Tuning a minibinder against an anti-sigma factor antagonist

Our target was an anti-sigma factor antagonist from Acidimicrobiales, or possibly one domain of it. The site was a mostly helical surface, with hydrophobic side chains lying among charged and polar ones.

The target sequence was: MSDELSRPALLDVTVDRGATSTTILLAGDLDPATAPTLAAAIDEVVADPTVDALVLDLAGLAFVDSSGLRAFVTAREALADRGTGLVLRNPSPNTRRLLDITGLGEIIAVE

The starting binder, a 68-residue miniprotein, was: SERYRAMMMLINARSEVEQYLGGLPEKYAEALEEASNKYKSGEITIEELGRELEQIVADAAREARARQ

Backbone model:
């Protein structure tokens, strides 16, 4: 789907801070152009020692490719180093299939 | 761990196909899924998985050249 008004895929990242957990809500496309945006948001959460759990809410993700999967793996590794839990929440059927095929759903909790 | 390595091999192979072809055509998605399922069921070893993934990526590279 290429047209003259096509824009680079965008990712909206919203951070919702709770008392002990933080939720990052994702909407749009998670691809090589936008994965750094997610990585930056995760880095901010990791830098905050008061956060005991991170939830990545995927309900608004329209697209995710291997660059998005790498961002999830990197997040898991960074949070594991300090004992902070990571959960992927509300994956679409396509995203859930991708998590299952790669085995990532066995490494990161999926709700 | 071996499962972690297999996961990364699958993600990387998928990434290479995406880079060659600008996306992931269904036949490559199916080939990756089949290789993953054979590994998870114990039908093939992690070494055999690596060889299957290398072939899948090579096929994508060959297809990319044919498109140009």
């Amino acid at each position: 789907m290429s047209d003259e008004l096509s824009r680079p895929a965008l990712l909206d990242v919203t951070v919702d801070r709770g008392a002990t957990s933080t939720t990052i809500l994702l909407a749009g496309d998670l691809d090589p152009a936008t994965a750094p945006t997610l990585a930056a948001a995760i880095d901010e959460v990791v830098a905050d020692p008061t956060v005991d759990a991170l939830v990545l809410d995927l309900a608004g993700l329209a697209f995710v490719d291997s660059s998005g999967l790498r961002a999830f793996v990197t997040a898991r590794e960074a949070l594991a180093d300090r004992g902070t839990g990571l959960v992927l929440r509300n994956p679409s059927p396509n995203t859930r299939r991708l998590l299952d095929i790669t085995g990532l759903g066995e490494i990161i909790a999926v709700e | 761990s071996e499962r972690y390595r297999a996961m990364m091999m699958l993600i990387n192979a998928r990434s290479e196909v995406e880079q060659y072809l600008g996306g992931l055509p269904e036949k490559y998605a199916e080939a990756l899924e089949e290789a993953s399922n054979k590994y998870k069921s114990g039908e093939i070893t992690i070494e055999e998985l690596g060889r299957e993934l290398e072939q899948i990526v090579a096929d994508a590279a060959r297809e990319a050249r044919a498109r140009q």

All structures and binding effects here were model predictions, and experiments might show something different.

The binder's first helix lay along the target's Ser66, Leu69, Arg70 and Val73, and also reached Leu98, Thr102, Leu104 and Ile107. Its second helix met the target's Asp100 and Ile101. Every mutation was made in the binder, and each variant was compared with the best design up to that point, which we'll call the reference.

The Ser36Glu variant was predicted to engage the target far less strongly than the reference did. The binder's Ser36, on the second helix, had packed against the target's Ile101 and hydrogen-bonded to its backbone. With glutamate, no reliable complex emerged. A longer, charged side chain probably could not fit where a small hydroxyl had approached the backbone so closely.

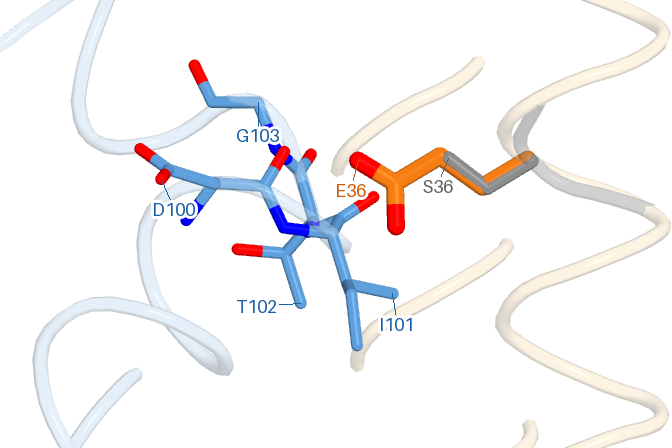
Ser36Glu is overlaid on the earlier design's pose near the target's Asp100, Ile101 and Thr102, with the old side chain gray, the new one orange and target residues blue. Here and below, any dashes link polar atoms that lie close in one sampled model; the discussion ignores those that don't recur across predictions.

After Tyr4Arg + Ser36His, the binder showed a large loss in predicted affinity. Tyr4, on the first helix, had rested on the target's Val73 and hydrogen-bonded to Glu77. Arginine made a salt bridge with Glu77, but gave up Val73 and came near the target's like-charged Arg76. His36 only grazed Ile101 and Thr102, without the backbone hydrogen bond. Either mutation could have done the damage.

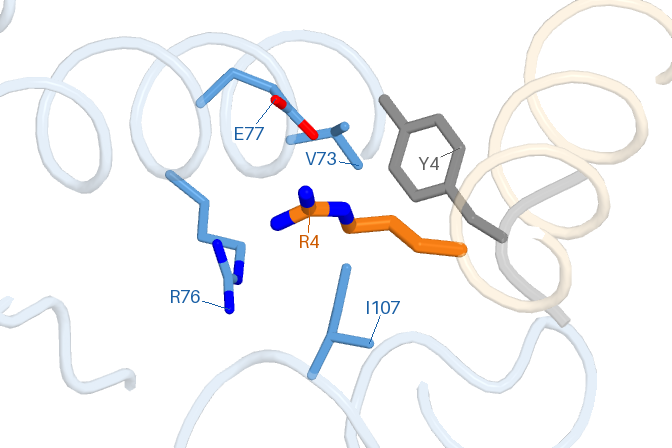
Tyr4Arg is shown with the target's Val73, Arg76, Glu77 and Ile107.

Following Asn12Gly + Glu18Gln, the target was expected to be bound far more weakly. On the first helix, Asn12 had hydrogen-bonded to the target's Arg70, and Glu18 to both the side chain and backbone of Ser66. Glutamine might have eased repulsion from the target's nearby Asp65, but it is a weaker hydrogen-bond acceptor, and glycine tends to destabilize helices. The variant had no dependable pose, and the two effects could not be separated.

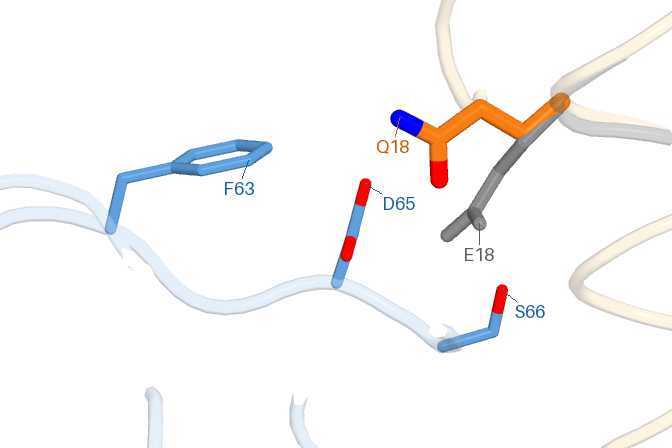
Glu18Gln is overlaid on the earlier design's pose beside the target's Phe63, Asp65 and Ser66.

Introducing Asn12Arg lowered predicted binding. The hydrogen bond to the target's Arg70 disappeared, and the new arginine found no lasting partner. The binder's Tyr4 also shifted from Val73 to Ile107. Plausibly, a positive side chain was a poor neighbour for Arg70, where a neutral amide could accept a hydrogen bond.

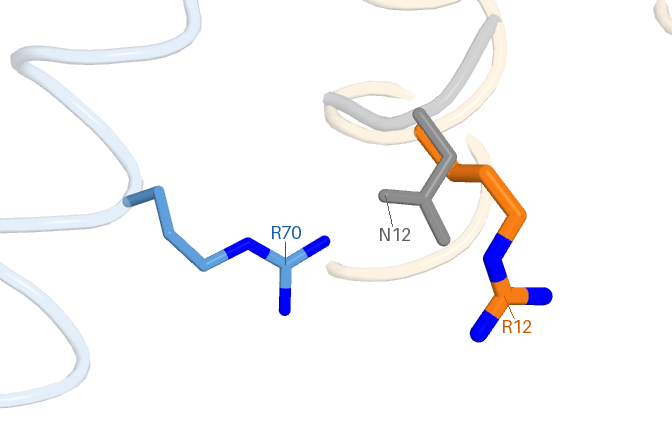
Asn12Arg is shown with the target's Arg70.

Set against the reference, Leu10Phe came out far better in the predictions, and it became the new reference. Both side chains packed from the first helix against the target's Thr102, and the binder's Met7 actually lost its contact with Gly103, so the contacts alone did not explain the gain. The broad aromatic ring may simply have filled the space more completely.

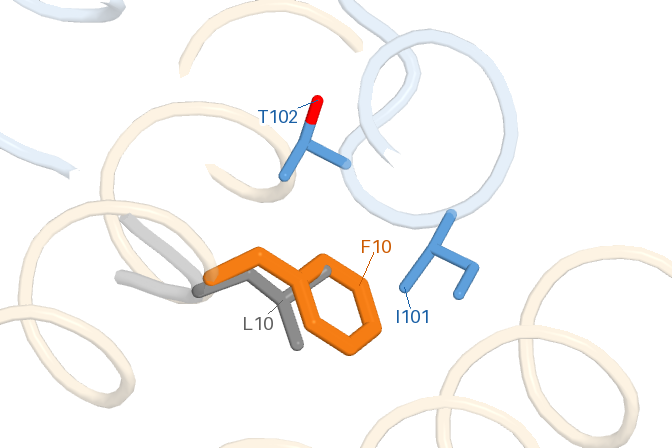
Leu10Phe is shown with the target's Ile101 and Thr102.

With Glu18Ile, the binder's modelled grip loosened greatly, and no convincing pose remained. Isoleucine removed the negative charge near the target's Asp65, but its side chain could not replace glutamate's hydrogen bonds to Ser66. Those bonds apparently mattered more than the repulsion.

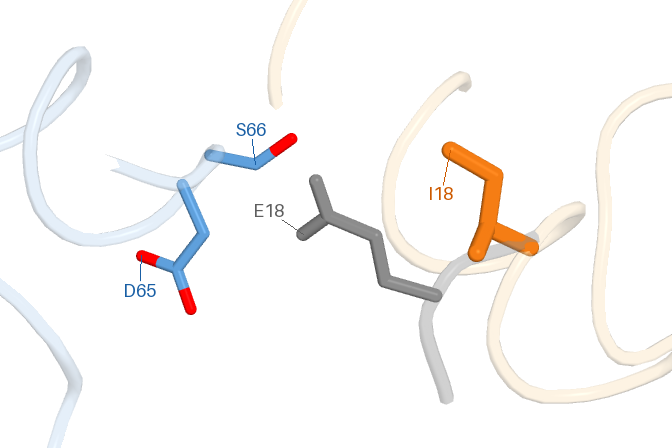
Glu18Ile is shown with the target's Asp65 and Ser66.

The Phe10Val variant was predicted to engage the target much less strongly than the reference did. Phenylalanine had packed on the target's Thr102, whereas with valine the binder could not be placed with confidence. Being hydrophobic seemed insufficient here: valine is short, and its branching also suits a helix poorly.

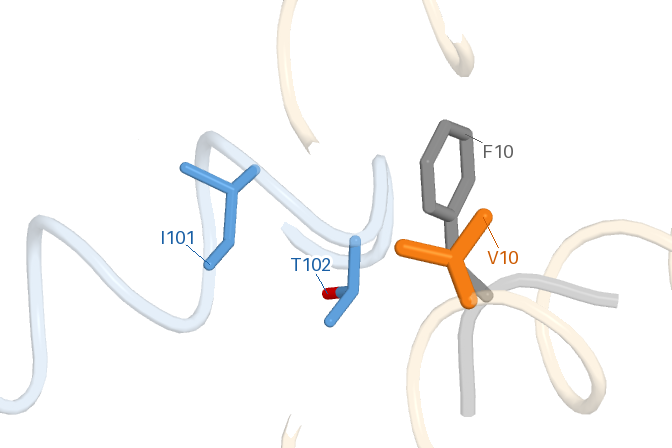
Phe10Val is shown with the target's Ile101 and Thr102.

After Phe10Leu + Ser15Glu, computed affinity fell sharply. Leucine still touched the target's Thr102. On the same helix, Ser15 had hydrogen-bonded to the target's Ser66 and Arg70, and glutamate instead packed on Ser66 and formed a salt bridge with Arg70. That bridge did not rescue the variant, but since the ring at position 10 went too, we could not blame the glutamate.

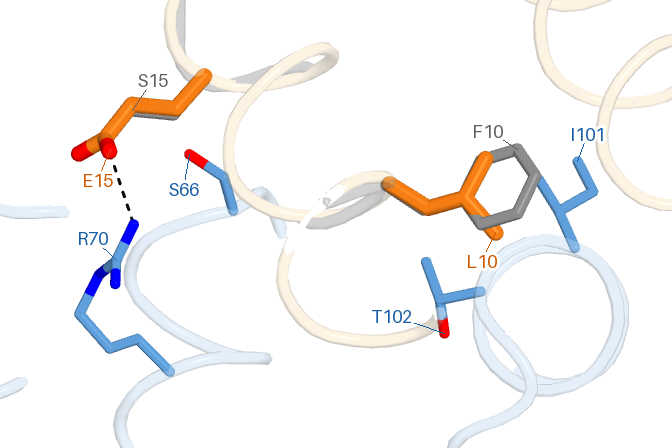
Phe10Leu + Ser15Glu is shown with the target's Ser66, Arg70, Ile101 and Thr102.

Following Glu33Asn, the target was predicted to be held far more weakly. In the reference, Glu33 on the second helix packed against the target's Ile101 and formed a salt bridge with Arg97. The shorter, neutral asparagine kept the packing but lost the bridge, which was the likely cost. The binder's Ile11 also came away from Thr102.

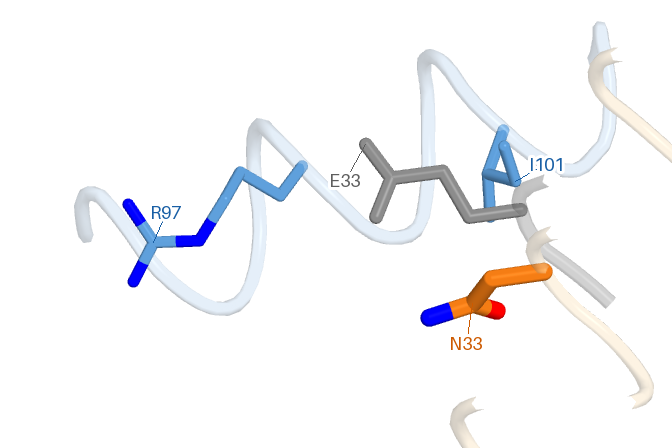
Glu33Asn is shown with the target's Arg97 and Ile101.

Introducing Lys40Ser greatly lowered modelled binding. Lys40, farther along the second helix, had reached the target's Asp100 with both a salt bridge and a hydrogen bond to its backbone. Serine made no stable contact, and the binder's Ser36 stopped packing on Ile101. This position appeared to need lysine's reach, its charge, or both.

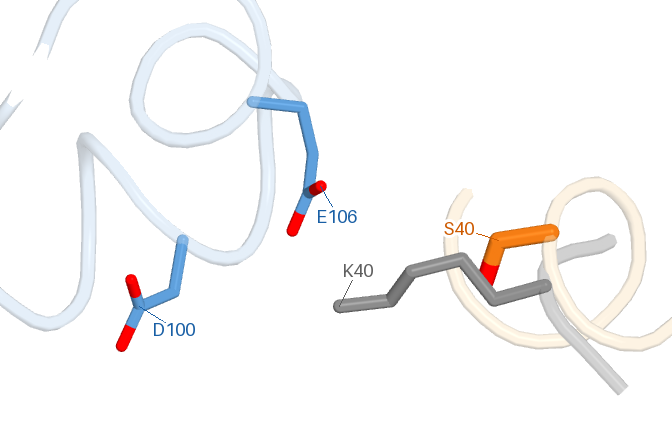
Lys40Ser is shown with the target's Asp100 and Glu106.

Compared with the reference, Ala6Val + Ser15Ala was predicted to bind better, and both mutations were carried forward. Position 6, on the first helix, had no consistent target contact before or after. Ala15 gave up serine's hydrogen bonds and only brushed the target's Ser66 and Arg70, while the binder's Phe10 gained packing on Ile101, and Glu18 on Ser66. Alanine may have steadied the helix or let it sit closer, though neither mutation was tested alone.

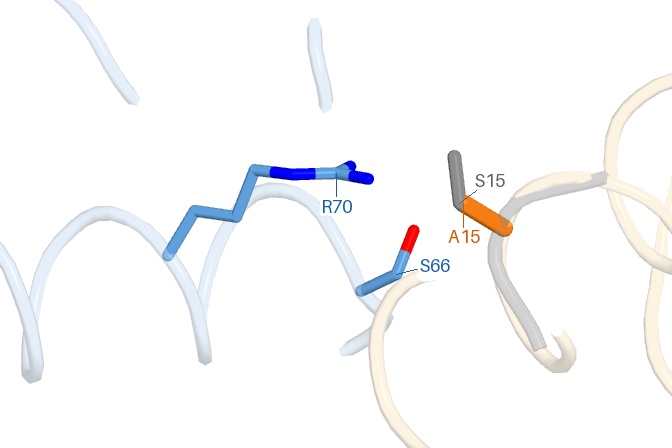
Ser15Ala is shown with the target's Ser66 and Arg70.

With Phe10Lys, the predicted grip slackened considerably. The ring had by now covered both Ile101 and Thr102 of the target. Lysine stayed on Thr102 but traded the Ile101 packing for a hydrogen bond to its backbone. Elsewhere, the binder's Ile11 left Arg70, and its Glu26 lost a salt bridge with Arg97. A slender, charged chain seemed a poor substitute for a broad nonpolar face.

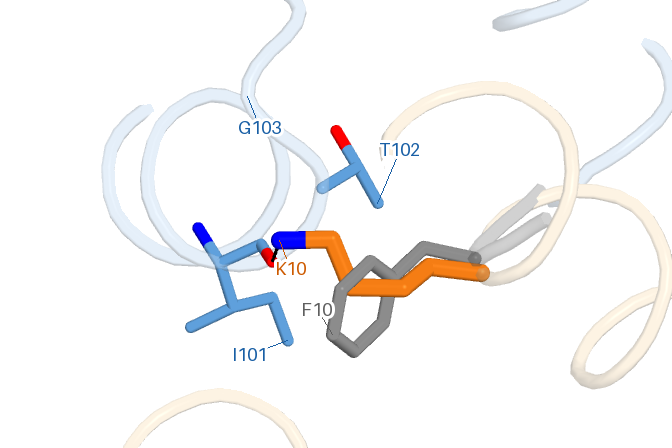
Phe10Lys is shown with the target's Ile101, Thr102 and Gly103.

The Met7His variant was expected to engage the target far less strongly than the reference did. From the first helix, Met7 had nestled among the target's Val73, Leu104 and Ile107, and histidine yielded no trustworthy complex. That hydrophobic cluster presumably suited a flexible, greasy chain better than a rigid, polar ring.

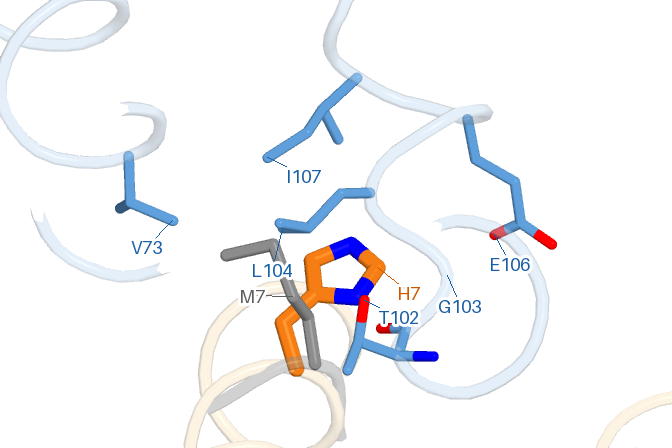
Met7His is shown among target residues including Val73, Leu104 and Ile107.

After Ala29Glu, the binder showed a gain in predicted affinity, and this variant took over as the reference. Alanine, on the second helix, had scarcely reached the target's Arg97 and Ile101, and glutamate packed against both. Its length probably closed a gap. Its charge may also have been welcome near Arg97, although it formed no salt bridge in the model.

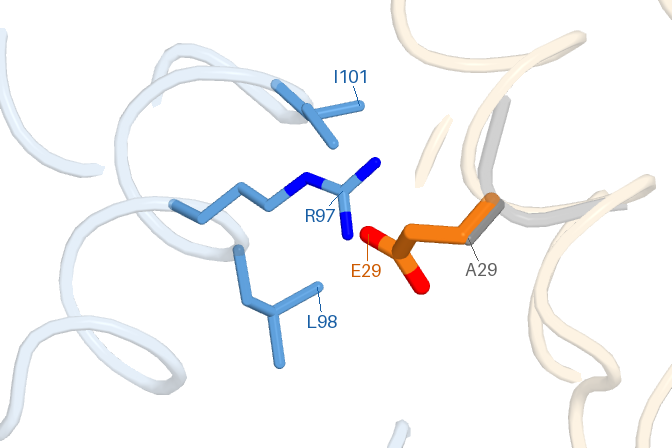
Ala29Glu is shown with the target's Arg97, Leu98 and Ile101.

Following Phe10Leu + Glu29Ala, the target was predicted to be bound much worse. Leucine kept the target's Thr102 but lost Ile101, and alanine let go of both Arg97 and Ile101. The binder's Ile11 lost its packing on Arg70, and Glu26 its bridge to Arg97. Undoing two earlier gains had left Ile101 less covered by both helices.

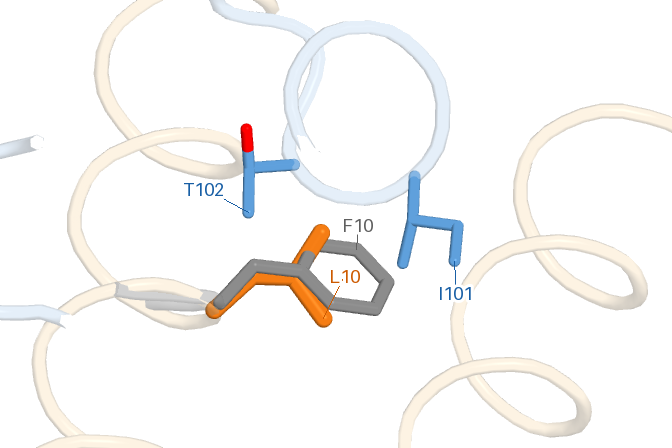
The Phe10Leu mutation of this pair is shown with the target's Ile101 and Thr102.

Introducing Phe10Leu alone lowered computed binding, though less severely than the pair had. Again leucine touched the target's Thr102 without reaching Ile101, and the binder's Ile11 lost Arg70. With Glu29 retained, the Glu26 bridge survived. This suggested that the ring and Glu29 each made a contribution.

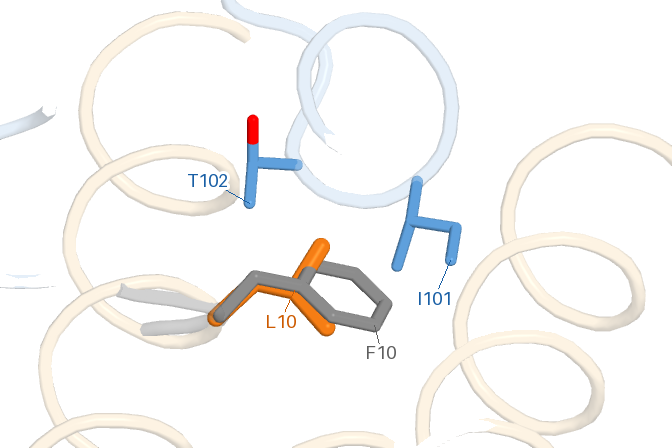
Phe10Leu is shown with the target's Ile101 and Thr102.

Measured against the reference by prediction, Glu33Tyr came out worse. Tyrosine kept the packing on the target's Ile101, but the salt bridges from the binder's positions 33 and 26 to Arg97 both vanished. As with asparagine, a neutral side chain apparently could not make up for the missing charge.

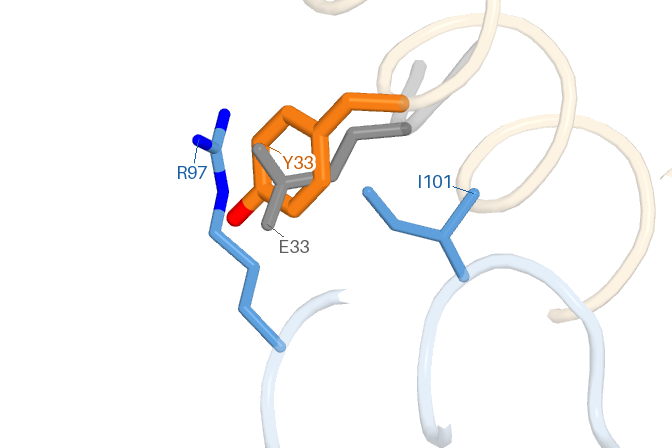
Glu33Tyr is shown with the target's Arg97 and Ile101.

The best design overall therefore carried Ala6Val + Leu10Phe + Ser15Ala + Ala29Glu. It had a confidently modelled interface and was predicted to bind far better than the starting binder.

Its sequence was: SERYRVMMMFINARAEVEQYLGGLPEKYEEALEEASNKYKSGEITIEELGRELEQIVADAAREARARQ

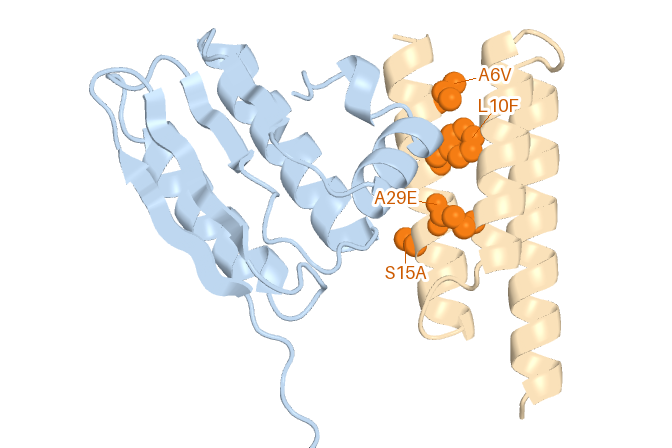
The whole final complex is shown with the target pale blue, the binder pale orange and the side chains that differ from the start as orange spheres.

So what did this target want from a binder? On the first helix, the predictions favored a large aromatic ring at position 10 over the target's Ile101 and Thr102, and flexible, nonpolar Met7 against Val73, Leu104 and Ile107. Around these they favored the hydrogen-bond acceptors Asn12, facing Arg70, and Glu18, facing Ser66. Alanine served at position 15, at least alongside Val6. The binder's Arg3, Ile11 and Arg14 also made contacts but were never varied, and Tyr4 was changed only in a pair.

On the second helix, the predictions favored acidic side chains around the target's Arg97, with Glu26 and Glu33 forming salt bridges and Glu29 packing against it and Ile101. They also favored small Ser36 at the backbone of Ile101, and long, positive Lys40 reaching Asp100.

They argued against smaller or charged side chains at position 10, a polar ring at 7, a positive charge at 12, a hydrophobe at 18, a neutral residue at 33, bulk at 36 and a short side chain at 40. A new salt bridge or hydrogen bond did not by itself signal a better design, since several variants gained one, gave up packing and were predicted to bind worse.